Recognition of a DUF2147 domain-containing protein by a nanobody

The starting design was a 113-residue nanobody set against a DUF2147 domain-containing protein. All structures and effects on binding were computed by prediction, not measured. Residues are numbered sequentially along each chain, not by an antibody scheme.

Target: MKCLGVLAAALMCLNAAWAAPAVSEPTATGLWEQVDDKTGQPESWFSIAEKDGVYTGTVVKMFQKPGDPPPESWRCTKCEGTEKNAPVLGLALIKGMKRNGLKYEDGTIMDPRNGNVWRALMQLSPDGKELEVRGYLRFEFAGRSQMWKRLPDTAMDPPKPAPPTKGQKK

Starting design: DVQLQASGGGSVQAGGSLRLSCVASQNISRFLLVGWYRQVPGSQRERVALILGALILYAGSVEGRFTISRDNAKNSIYLQMNNLKPEDSAVYYCRAAGLHDYWGQGTQVTVSS

Folding the sequences together gives this model.
């Protein structure tokens, strides 16, 4: 019972098949959708970026509800310091997050409606598609969580043009 | 109203480099989003590179070869394109967006094999 030649060839093929490109662990970097946890409707979009090991989340889109003024008019009137009366659009609401694998900790999240600052914890799903974002005062279990969904990198591209209609040339 | 003037396109052999520039008529630091898009005739514009706050996004086909930057003091957006390939041939348009979307007029890049 001697299958030595087949085993050698199979070992070489297995090594080649296993030499797929390296896949790095996902990070929270990218575009994210926050939904209103009561209505399930989109509330805002965030960009999360890393610099020198620190993750920052910036509001890049906000969804207008019926009766609201346009989102670009929204200002953080309750913020302090350099953020007082800053436009909410473009404001860094998540600050100081440090990555430990799929966990992000030691940072803060700010609510621009009232200026309150909460300690923050984020947990990235292993496939990188979902981000649990939790704000709390003293104890993690007493805080509130939202589940954010990753957006495609193209989410901020302009909408594609509508097809021409046959009557538009009149 | 903001005017964007794109330049730096041209013809180059495969493997070559080009640097695109886009100069704004007004203070560009107020735009959350700046970027470069490209278009081949008969196709829609596609994102090449985008700066969105601190986040930088590249199309997968150009990552590692192209670098976007902005210089707010010069009201300029740049695209450094290295190791160019024939499939990079297109008209390149700069974009700056905030309340409104502003686009440059385009600059042609042609990469010959």
């Amino acid at each position: 019972m001697k299958c030595l030649g087949v085993l050698a060839a199979a070992l070489m093929c297995l090594n080649a098949a296993w030499a797929a490109p390296a896949v790095s662990e996902p990070t929270a970097t990218g575009l994210w959708e926050q939904v209103d946890d009561k209505t399930g409707q989109p509330e805002s979009w965030f960009s999360i970026a890393e610099k020198d090991g620190v993750y920052t989340g910036t509001v890049v889109k906000m969804f207008q509800k019926p009766g609201d003024p346009p989102p670009e008019s929204w200002r953080c009137t309750k913020c302090e310091g350099t953020e007082k009366n800053a436009p909410v659009l473009g404001l860094a609401l998540i600050k100081g997050m440090k990555r430990n694998g799929l966990k992000y900790e030691d940072g803060t999240i700010m609510d621009p409606r009232n200026g309150n600052v909460w300690r923050a914890l984020m947990q990235l799903s292993p496939d990188g598609k979902e981000l649990e974002v939790r704000g709390y005062l003293r104890f993690e279990f007493a805080g509130r969580s939202q589940m954010w969904k990753r957006l495609p990198d193209t989410a901020m591209d302009p909408p594609k043009p509508a097809p021409p209609t046959k009557g538009q040339k009149k | 109203d903001v005017q964007l003037q794109a330049s730096g396109g041209g013809s180059v052999q495969a493997g070559g480099s080009l640097r695109l520039s886009c100069v704004a008529s007004q203070n560009i630091s107020r735009f959350l989003l700046v970027g470069w898009y490209r278009q081949v005739p008969g196709s829609q514009r596609e994102r090449v590179a985008l700066i969105l706050g601190a986040l930088i996004l590249y199309a997968g086909s150009v990552e590692g070869r192209f670098t976007i930057s902005r210089d707010n003091a010069k009201n300029s957006i740049y695209l450094q394109m290295n190791n160019l390939k024939p499939e990079d041939s297109a008209v390149y348009y700069c974009r700056a967006a905030g309340l409104h979307d502003y686009w440059g007029q385009g600059t042609q890049v042609t990469v010959s094999s």

The nanobody laid a group of leucines across the target's strands and nearby loops. In CDR1, L32 touched target V60 and G90, and L33 touched target M156. In CDR2, L52, L55 and L57 together covered target G30, L31, S47, A49, V60, D153 and M156. In CDR3, L99 met target E72, and R95 hydrogen-bonded to the backbone of target M156. Framework residues Y37, Q44, R47 and W103 lined the target loop from D153 to K160.

(1) The first candidate carried L99→F in CDR3, where leucine had touched only the target's helical E72. The computed result was tighter binding, and this candidate became the incumbent. Phenylalanine kept that contact and added target M62, P71 and L89. Its ring probably covered a nonpolar patch that leucine could not span.

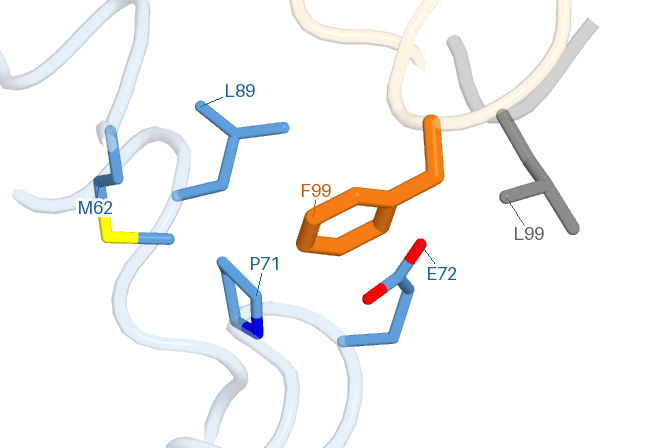
L99→F beside target M62, P71, E72 and L89, with the old side chain gray, the new one orange and target residues blue. Here and below, any dashes link polar atoms that lie close in one sampled model; the text follows the consensus of the predictions, so the two can differ.

(2) L57→K + F99→H replaced the CDR2 leucine resting on target D153 and the newly installed ring. What the pair did, in the prediction, was reduce binding sharply, and the incumbent stood. K57 formed a salt bridge with target D153 and H99 a hydrogen bond to target E72, but position 99 lost target M62, P71 and L89. The polar links apparently did not repay the lost packing, although neither mutation was tested alone.

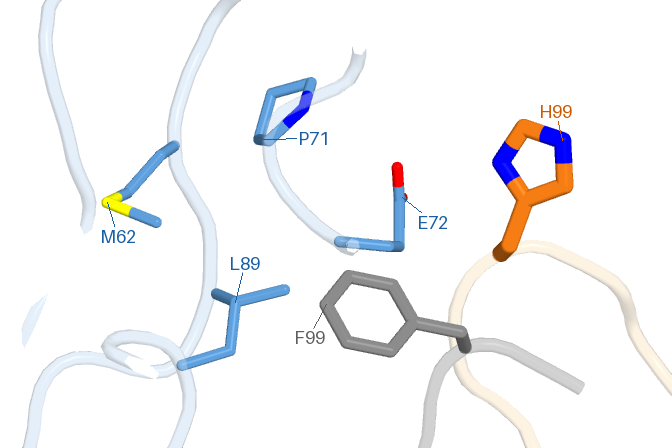
F99→H beside target M62, P71, E72 and L89.

(3) L52→F + F99→L restored the original CDR3 leucine and enlarged a CDR2 residue that lay against target L31, S47, V60 and M156. Following these mutations, the modelled complex was far less stable, and both were dropped. No reliable binding geometry emerged. The reversion presumably surrendered the earlier gain, and a ring at position 52 may also have crowded the strands.

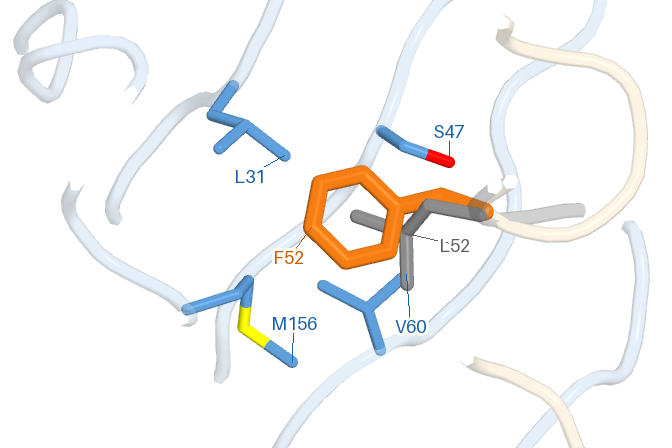
L52→F laid onto the earlier design's pose, with target L31, S47, V60 and M156.

(4) L50→T altered a CDR2 residue that only grazed target M156. With this mutation, the nanobody was expected to bind about equally well, so the incumbent remained. Threonine made no lasting contact, suggesting that the position contributed little.

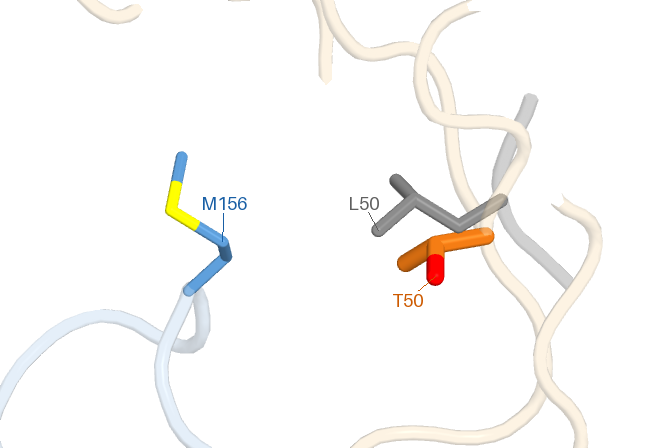
L50→T near target M156.

(5) L57→R + F99→W changed the binder's contact with target D153 and its ring on target M62, P71, E72 and L89. Against the incumbent, the computed outcome was strongly negative for binding, and the pair was discarded. The nanobody could not be placed with confidence. Tryptophan may have been too bulky, or a positive charge at position 57 unfavorable; the two could not be separated.

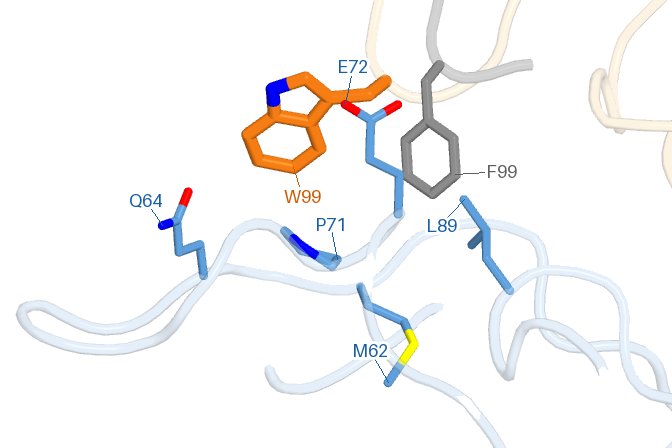
F99→W beside target M62, Q64, P71, E72 and L89.

(6) R95→V removed the CDR3 arginine that bonded to the backbone of target M156 and leaned on target P158. Much weaker binding was computed, and arginine stayed. Valine still touched P158 but could not supply the hydrogen bond, and binder F99 lost target M62 and P71. New contacts elsewhere along the target loop did not compensate, suggesting that arginine helped set the nanobody's orientation.

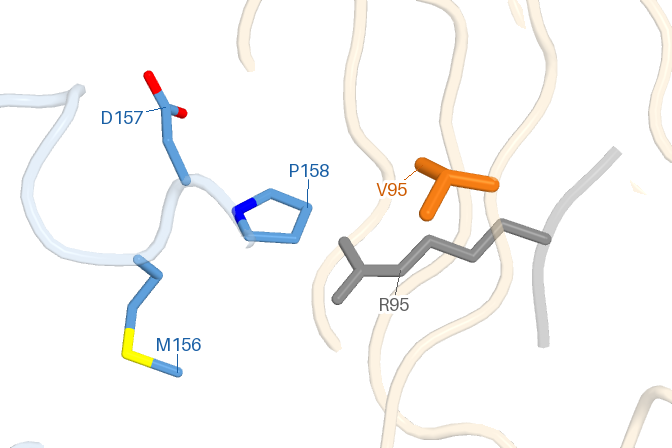
R95→V beside target M156, D157 and P158.

(7) L32→R put a charge in CDR1, where leucine now touched target V60 and L89. Its predicted effect was to cut binding severely, and it was not retained. The resulting pose was uncertain, but a long, charged side chain was probably a poor partner for those hydrocarbon groups.

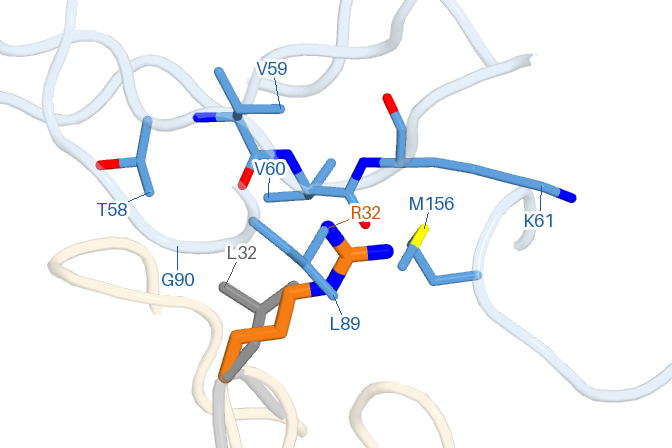
L32→R laid onto the earlier design's pose, with target residues including V60, K61, L89 and G90.

(8) L55→V shortened the CDR2 residue spanning target G30, L31, S47 and A49. After this mutation, the complex was predicted to be much less stable, and leucine was kept. No dependable structure was available to explain the loss. Valine, also nonpolar, may have lacked the reach to cover these strands.

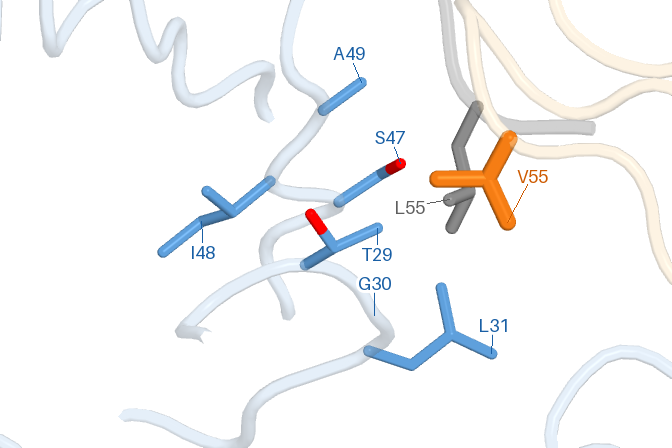
L55→V beside target T29, G30, L31, S47, I48 and A49.

(9) L32→I exchanged the leucine on target V60 and L89 for its isomer. With this change, the nanobody was expected to bind better, and the candidate became the incumbent. Isoleucine kept target V60 and touched G90 in place of L89. A closer fit was plausible, though the contacts alone did not explain the gain.

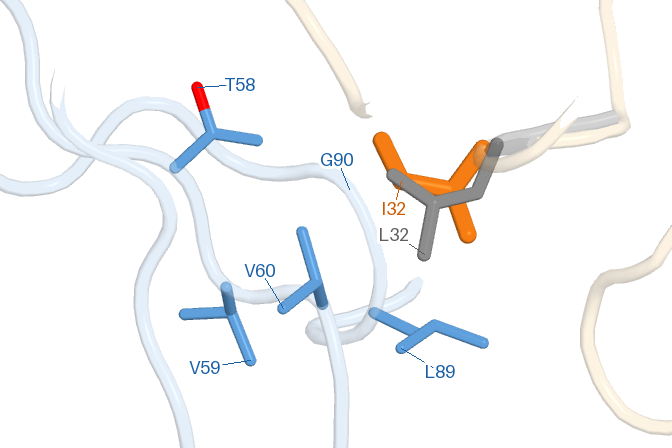
L32→I beside target T58, V59, V60, L89 and G90.

(10) L33→S + L52→K replaced two leucines that shared target M156, with L52 also touching target L31 and V60. Relative to the incumbent, the prediction was heavily unfavorable for binding, and neither mutation was kept. No trustworthy pose was found. Polar side chains probably deprived this patch of its nonpolar cover, though either mutation could have dominated.

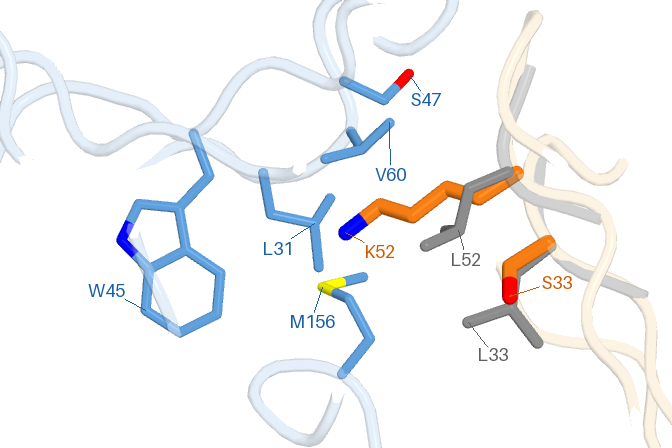
L33→S + L52→K laid onto the earlier design's pose, with target L31, W45, S47, V60 and M156.

(11) I32→V + L52→V trimmed two residues flanking target V60, the first also touching target G90 and the second target L31 and M156. Tighter binding was computed, making this the incumbent. V32 touched target V60, L89 and G90. V52 kept target V60, M156 and a backbone hydrogen bond to S47 but lost L31, while binder L55 lost target A49. The smaller side chains may have let the surfaces settle together, but neither could be credited alone.

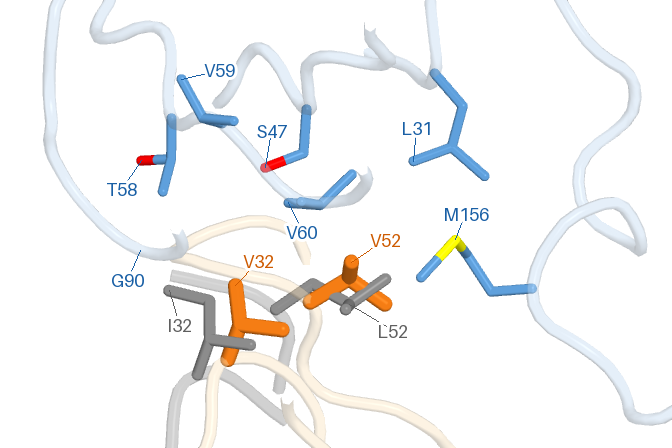
I32→V + L52→V among target residues including L31, S47, V60, G90 and M156.

(12) L33→M + G98→A changed the CDR1 leucine on target M156 and a CDR3 glycine that brushed target L89. What the pair did was leave predicted binding about as it was, and the incumbent held. Both positions kept their contacts, and binder R47 gained packing against target D153. Conservative nonpolar replacements seemed to be tolerated here.

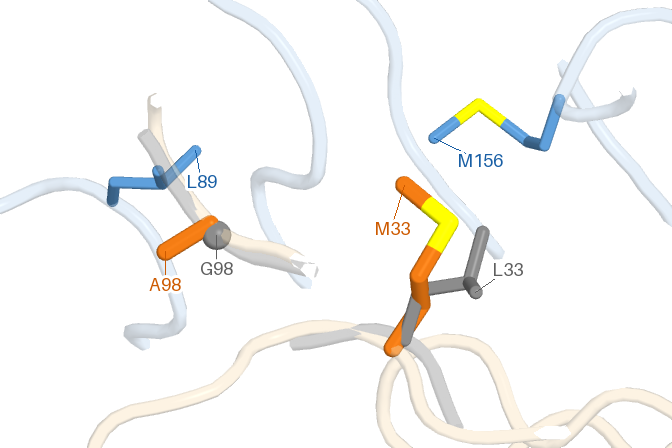
L33→M + G98→A beside target L89 and M156.

(13) V32→M lengthened the CDR1 side chain on target V60, L89 and G90. Following the mutation, the modelled complex was about equally stable, and valine stayed. Methionine reached the same residues, its flexibility perhaps accommodating the extra length.

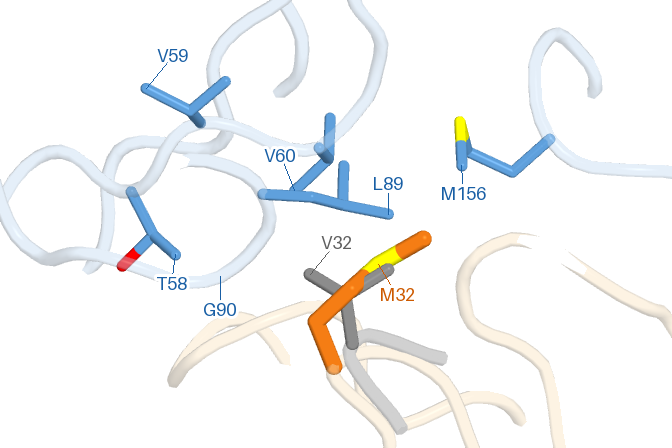
V32→M among target residues including V60, L89, G90 and M156.

(14) H100→S replaced a CDR3 histidine in marginal contact with target E72. So altered, the nanobody was predicted to bind about as well as before, and the incumbent remained. Serine had no persistent partner, consistent with a position at the interface's edge.

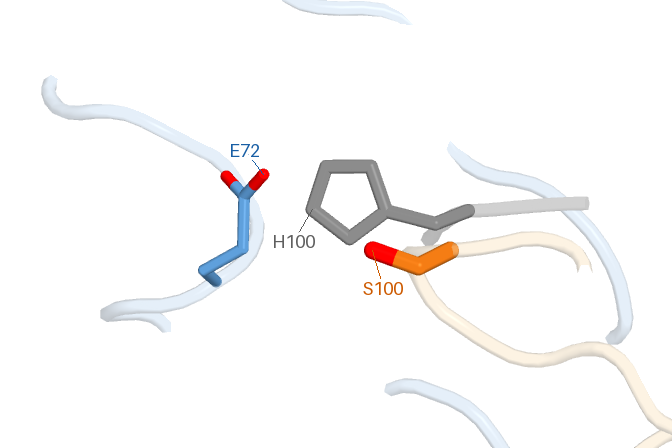
H100→S near target E72.

(15) L50→P + G98→I changed two peripheral residues, the first skimming target M156 and D157 and the second target L89. Compared with the incumbent, computed binding was essentially flat, and the pair was not adopted. P50 made no stable contact, while I98 settled against target L89. Binder R30 gained a hydrogen bond to the backbone of target T82, but binder F99 lost target M62. Gains and losses may have cancelled.

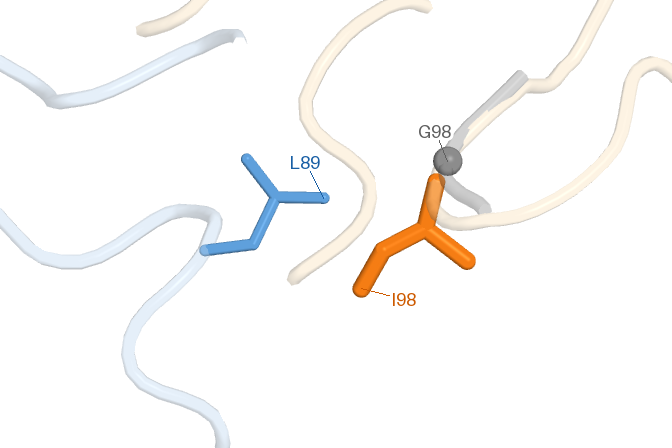
G98→I beside target L89.

The best design was candidate 11, which differed from the start by L32→V + L52→V + L99→F. It was predicted to bind far better than the starting design, with a confidently modelled interface.

Final design: DVQLQASGGGSVQAGGSLRLSCVASQNISRFVLVGWYRQVPGSQRERVALIVGALILYAGSVEGRFTISRDNAKNSIYLQMNNLKPEDSAVYYCRAAGFHDYWGQGTQVTVSS

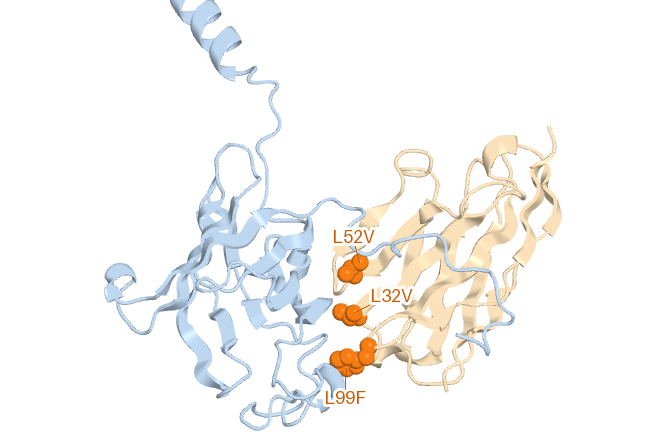
The final complex, with the target pale blue, the binder pale orange and side chains that differ from the start as orange spheres.

The predictions favored a fitted nonpolar surface supported by hydrogen bonds. At binder position 99 they favored phenylalanine, spanning target M62, P71, E72 and L89. Around target V60 they favored valines at binder positions 32 and 52, with methionine also acceptable at 32. Binder position 55 preferred leucine to valine, and position 33 accepted leucine or methionine against target M156. Binder R95 anchored the target's D153 to P158 loop, alongside hydrogen bonds from the unmutated framework residues Y37 and R47. Changes at binder positions 50, 98 and 100 made little difference.

The predictions disfavored arginine at binder position 32 and valine at 55 or 95. On the weaker evidence of paired mutations, they also argued against serine at 33, phenylalanine or lysine at 52, positive charge at 57, and histidine or tryptophan at 99.